# Shaping a minibinder against an SRPBCC family protein

Our starting design was a 64-residue helical minibinder that lay across two main regions of its target, an SRPBCC family protein.

Target sequence: MASAERARWLAMSRQSVETGDLLRNRLPPPRGHSAQGGAAAQRRRYCRLWTGKVGSMSRTVTRAQELEAPEETVFDLLRDPRNIPRWAPNFADMVNLDPASPKYTAAKAGQTFALRLVIAPKARSVDYLREIAPGQEGGAFLRVLPRPGGGSVVVMTVPVPPDGDPENVGEVLRDELDRLAKL

Starting design: SSMSVEEKVAALQTASNKELLRAFIEGKFTALLAEAKKDPNVSPETIEALKRVFKKAEDLYLSI

The predicted pose of the binder on its target:
């Protein structure tokens, strides 16, 4: 009993325990907490990246960094994910490109994962997407903006997992953006 | 779930690093801590043990 049940519980994802009933902790978004009941379109885009079922208590961290390099230089660096280990080793310490196919494989701490990019050149935005749990995709979302007087600004938004502390994640983002500024 | 809070904490204390990271990403620690705080039969020692393994999982996650 305990050994088999232990193994099942440790392997169980939140989606695999969902029975179509509301989970005790996944009730409809609270409407009275604050005035953050945003537009449905805003929630659909955000929830899609978070499996679309997470309530209005969304957890993200955003940080910005001014850079001396012009926008296009920074964008060119970001849109090549093989540069990720140079500035964000906590996200991936190795990224490989299949020369015969435009597929990327990333690695962190000996665990490999597929890395998918969504690039919008006109907006100078780059999304780095990976599977974070079965059927769930997460990642990092970046945009390069002009800076008055020269250079650029990079804005990075990262979702925070349910057990993550947004403040600790923000410190990681600060370190990554500091590294990016020094490249 | 038929597992008690104590059994879940013991499972996490003996979990591999891979299992701890998965539990962290999926929110098992926050949910279990909330469950433990609501259960008057859960000892303070069990809550402190849970906090220690939660910290270990967080450190694994942030240092990856």
């Amino acid at each position: 009993m305990a050994s088999a049940e232990r193994a099942r519980w440790l392997a169980m994802s939140r989606q695999s325990v969902e029975t179509g009933d509301l989970l005790r902790n996944r009730l409809p978004p609270p409407r009275g907490h604050s005035a953050q009941g945003g537009a449905a379109a805003q929630r659909r885009r955000y929830c899609r990246l978070w499996t679309g079922k997470v309530g209005s208590m969304s957890r993200t961290v955003t940080r910005a960094q001014e850079l001396e390099a012009p926008e296009e230089t920074v964008f060119d660096l970001l849109r090549d994910p093989r540069n990720i280990p140079r500035w964000a080793p906590n996200f991936a310490d190795m990224v490989n490109l299949d020369p015969a196919s435009p597929k990327y494989t990333a690695a962190k701490a000996g665990q490999t994962f597929a890395l998918r990019l969504v690039i919008a050149p006109k907006a100078r935005s780059v999304d780095y997407l990976r599977e974070i749990a079965p059927g769930q995709e997460g990642g990092a979302f970046l945009r390069v903006l002009p800076r008055p007087g020269g250079g650029s600004v990079v804005v990075m938004t990262v979702p925070v997992p349910p057990d993550g502390d947004p403040e600790n994640v923000g410190e990681v983002l600060r370190d990554e953006l500091d590294r990016l500024a020094k490249l | 779930s038929s597992m008690s809070v104590e059994e879940k904490v013991a499972a996490l204390q003996t979990a591999s690093n891979k299992e701890l990271l998965r539990a962290f990403i999926e929110g098992k620690f926050t949910a279990l801590l909330a469950e433990a705080k609501k259960d008057p039969n859960v000892s303070p020692e069990t809550i402190e043990a849970l906090k220690r393994v939660f910290k270990k999982a967080e450190d694994l996650y942030l240092s990856i």

Every structure and binding outcome here was computed, and none came from an assay.

At one end, the binder's opening loop and first helix met target Glu5, Arg6 and Trp9. At the other, binder Phe24, Lys28, Phe29, Thr30 and Phe54 gathered around Asp163 in a target loop, while the fourth helix reached target Asn168 and Val172. Each variant was made from the best design so far, the incumbent, and compared with it.

## 1. Glu19Leu/Arg22Phe/Phe54Met/Tyr61Arg

These swaps likely disfavored complex formation, and strongly. Binder Arg22 had hydrogen-bonded to the backbone of target Ala11, which a phenylalanine side chain cannot do, while Phe54 and Tyr61 had rested on target Asp163 and Pro161. Losing those rings may also have hurt, but no reliable pose emerged to check.

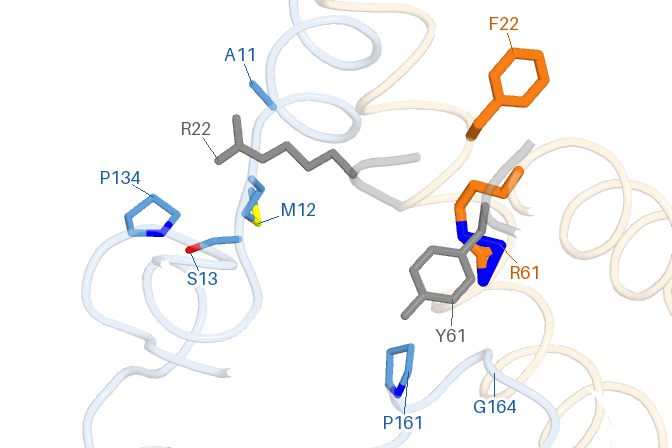
Arg22Phe/Tyr61Arg overlaid on the earlier pose near target Ala11 and Pro161, with old side chains gray, new ones orange and target residues blue. Here and below, any dashes link polar atoms that lie close in one sampled model; the text follows the consensus of the predictions, so the two can differ.

## 2. Glu19Asn/Phe29Leu

Here the pair sharply lowered predicted binding. Binder Glu19 had only grazed the target, but Phe29 had lain against target Asp163 and bonded to it through the backbone. That made the lost ring the likelier culprit, although the variant's placement was uncertain.

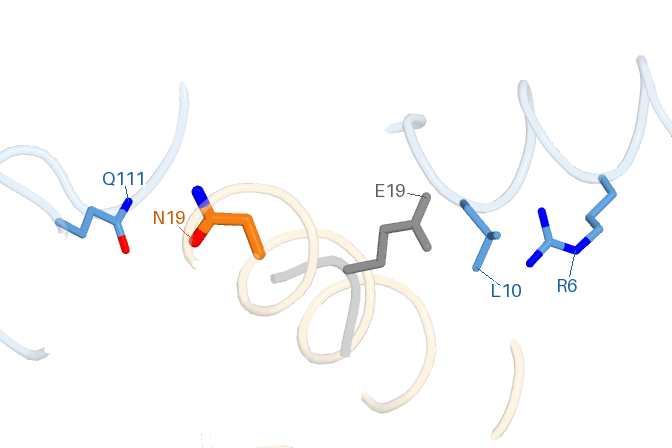
Glu19Asn overlaid near target Arg6, Leu10 and Gln111.

## 3. Phe24Glu/Ile64Leu

In modelled binding, this pair was a long step backward. Binder Phe24 had covered target Pro161, Asp163 and Gly164, and Ile64 had touched target Lys108. The new contacts were unresolved, but a carboxylate beside that aspartate plausibly traded packing for repulsion.

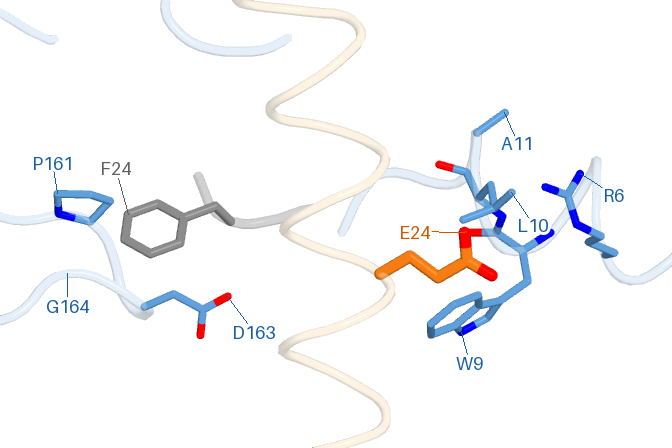
Phe24Glu overlaid near target Pro161, Asp163 and Gly164.

## 4. Leu12Ile/Ile25Leu/Phe29Met/Glu58Asp

These swaps modified the binder, and its predicted affinity fell. Binder Leu12, Phe29 and Glu58 had met target Trp9, Asp163 and Asn168, respectively. Even conservative swaps alter shape and reach, which may have mattered, though no dependable pose showed how.

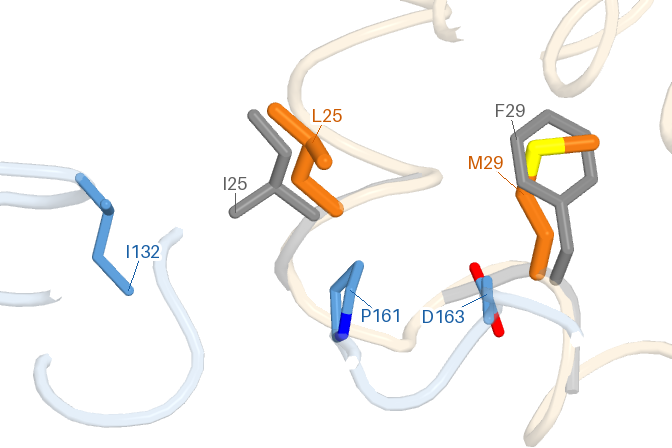
Ile25Leu/Phe29Met overlaid near target Ile132, Pro161 and Asp163.

## 5. Met3Leu/Phe29Leu

Carrying these leucines, the binder was badly impaired in predicted binding and could not be placed reliably. Its flexible Met3 had fitted against target Glu5, Arg6 and Trp9, where a branched chain might sit less well. Phe29Leu again accompanied a loss, though again with a partner.

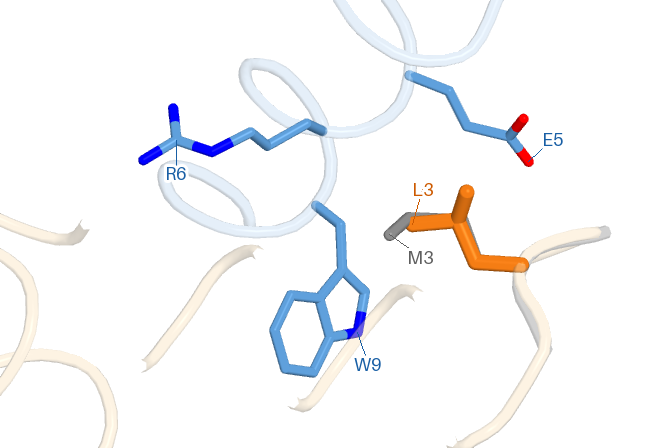
Met3Leu overlaid near target Glu5, Arg6 and Trp9.

## 6. Lys18Asp/Glu26Gln

This pair likely favored complex formation by a wide margin, and the variant became the incumbent. Binder position 18 had no stable contact before or after, and Gln26 touched target Ser13 just as glutamate had. Elsewhere, binder Lys28 gained a hydrogen bond to the backbone of target Trp9, while Arg22 lost its hold on target Ala11. The redistributed charge may have helped the binder settle, but the contacts did not explain so large a gain.

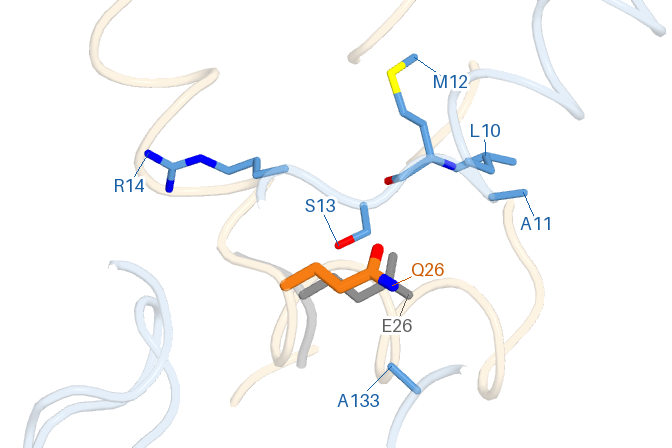
Glu26Gln beside target Met12, Ser13 and Arg14.

## 7. Lys28Arg/Thr30Ile

Here the swaps greatly lowered computed binding, leaving no trustworthy pose. Binder Lys28 had bridged both regions, hydrogen-bonding to target Trp9, Met12 and Asp163, and Thr30 had also bonded to that aspartate. Isoleucine lacks threonine's hydroxyl, and arginine's broad head may not have fitted where lysine did.

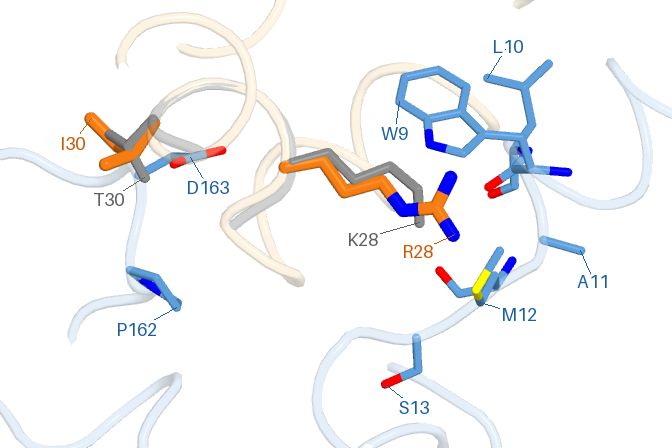
Lys28Arg/Thr30Ile overlaid near target Trp9, Met12 and Asp163.

## 8. Ala11Ile/Arg22Tyr/Ala31Val/Leu60Glu

For predicted binding, this set was a major retreat from the incumbent. Binder Tyr22 gained packing on target Leu10 through Met12, Ala133 and Pro134. Yet Val31 lost alanine's contact with target Arg14, and binder Met3 and Thr14 let go of target Arg6. Perhaps the binder's bulkier Ile11 displaced that arginine, costing more than the added packing repaid.

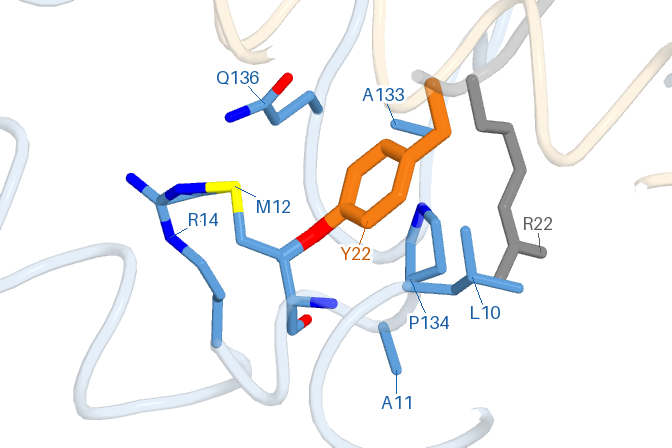
Arg22Tyr beside target Leu10, Met12, Ala133 and Pro134.

## 9. Met3Phe/Glu19Leu

With these swaps, expected affinity fell steeply. In the incumbent, binder Glu19 formed a salt bridge with target Arg6, which leucine could not supply. A rigid ring replacing binder Met3 may also have crowded the target helix, but the new arrangement remained uncertain.

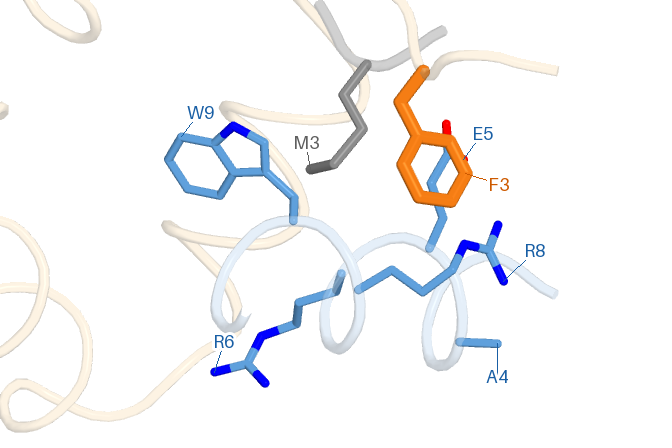
Met3Phe overlaid near target Glu5, Arg6 and Trp9.

## 10. Thr14Ser/Asp18Ser/Ile25Ser/Phe29Ser

Carrying these serines, the binder was predicted to bind far more weakly. Serine could in principle preserve binder Thr14's hydrogen bonds to target Arg6, but hardly the packing of Ile25 on target Ile132 or Phe29 on target Asp163. Without a credible pose, that remained an inference.

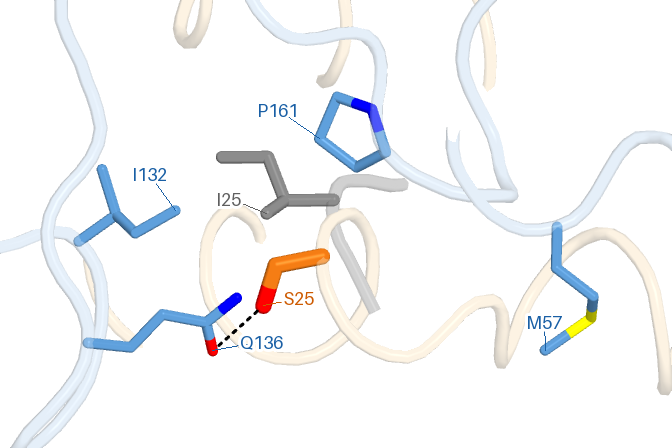
Ile25Ser near target Ile132, Gln136 and Pro161.

## 11. Glu19Asp/Leu32Ile

This pair likely disfavored complex formation. Binder Asp19 touched target Leu10 instead of forming the salt bridge to target Arg6, and binder Ala11 and Thr14 lost their hydrogen bonds to that arginine. Aspartate kept the charge but perhaps lacked the reach, and Ile32's new packing on target Trp9 apparently did not compensate.

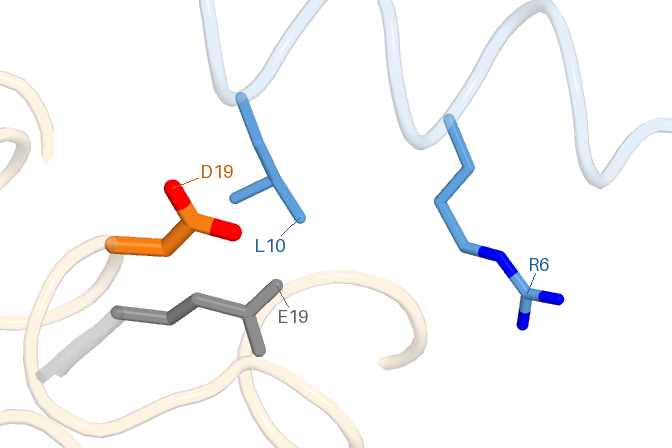
Glu19Asp beside target Arg6 and Leu10.

## 12. Ala15Leu/Phe24Tyr

Here the swaps cut predicted binding severely, and no clear pose emerged. Binder Ala15 had only brushed target Arg6, so leucine may have crowded it. Alternatively, the target loop against binder Phe24 may have had no room for an added hydroxyl.

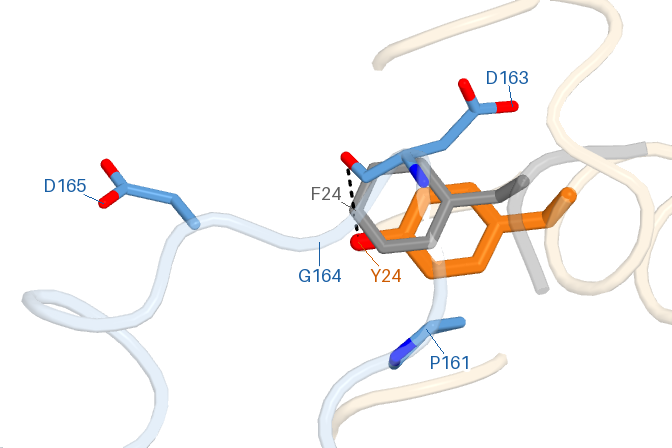
Phe24Tyr near target Pro161, Asp163 and Gly164.

## 13. Met3Tyr/Ala11Glu/Phe24His/Ile64Tyr

In computed binding, this set was a large step backward. Binder Met3 and Ala11 had nestled against target Arg6 and Trp9, and Phe24 against target Pro161, while Ile64 made little contact. Larger or more polar replacements may have disturbed both regions, though their positions could not be established.

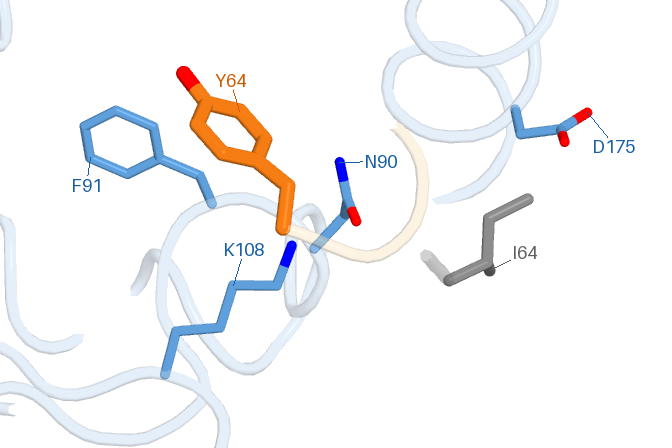
Ile64Tyr overlaid near target Asn90, Lys108 and Asp175.

## 14. Arg22Asn/Ile25Gln/Ala34Glu/Ser63Gly

Through these swaps, predicted affinity rose, and the variant became the incumbent. The new side chains did little directly: Asn22 and Gln25 skimmed the target, Glu34 made no lasting contact, and Gly63 kept only a backbone bond to target Asn90.

The gain may have been indirect. Binder Gln26 now hydrogen-bonded to target Gln136 and the backbone of target Arg14, Asp18 reached target Gln111, and Glu58 no longer sat near the like charge of target Asp165. No single swap could take the credit.

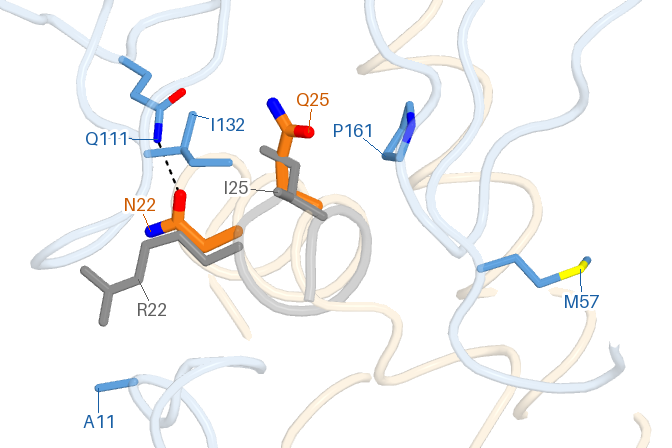
Arg22Asn/Ile25Gln near target Gln111, Ile132 and Pro161.

## 15. Ser2Pro/Gln25Tyr/Glu58Phe/Leu62Phe

Carrying this set, the binder was greatly impaired in modelled binding. Its Tyr25 gained packing on target Ile132 and Gln136, but Pro2 and Phe58 gave up hydrogen bonds to target Glu5 and Asn168. Phe62 retained only target Val169 of leucine's partners, and the binder's tail lost its backbone bonds to target Asn90. Aromatic bulk seemed a poor exchange for those polar contacts.

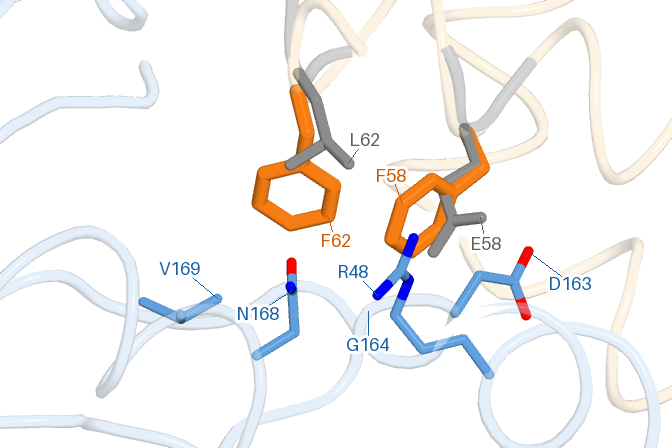
Glu58Phe/Leu62Phe near target Asn168 and Val169, with the old binder laid onto the new pose.

## What the target wanted

The best design was variant 14, carrying Lys18Asp/Arg22Asn/Ile25Gln/Glu26Gln/Ala34Glu/Ser63Gly. It had a confidently modelled interface and was predicted to bind far better than the start.

Final design: SSMSVEEKVAALQTASNDELLNAFQQGKFTALLEEAKKDPNVSPETIEALKRVFKKAEDLYLGI

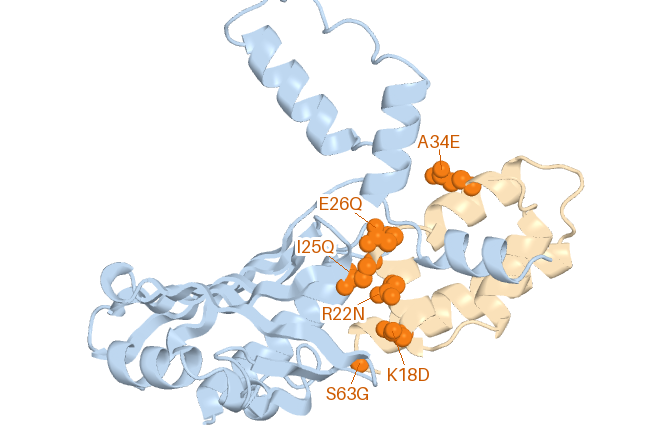
The final complex, with the target pale blue, the binder pale orange and side chains that differ from the start as orange spheres.

Along the target helix bearing Glu5, Arg6 and Trp9, the predictions favored a binder with hydroxyls at Ser2 and Thr14, a flexible Met3, a small Ala11, a hydrophobic Leu12 and a long, acidic Glu19. Around target Asp163, they favored the plain aromatic rings of Phe24, Phe29 and Phe54 and the hydroxyl of Thr30, with Lys28 linking both regions. Farther out, they favored the binder's neutral, hydrogen-bonding Gln26 together with Asp18, a polar Glu58 and an aliphatic Leu62.

They disfavored variants that replaced Phe24 or Phe29, loosened the bonds to target Arg6, or traded hydrogen bonds for bulk. Because swaps always came in groups, each preference was an inference, but both gains left the central side chains intact and changed their surroundings.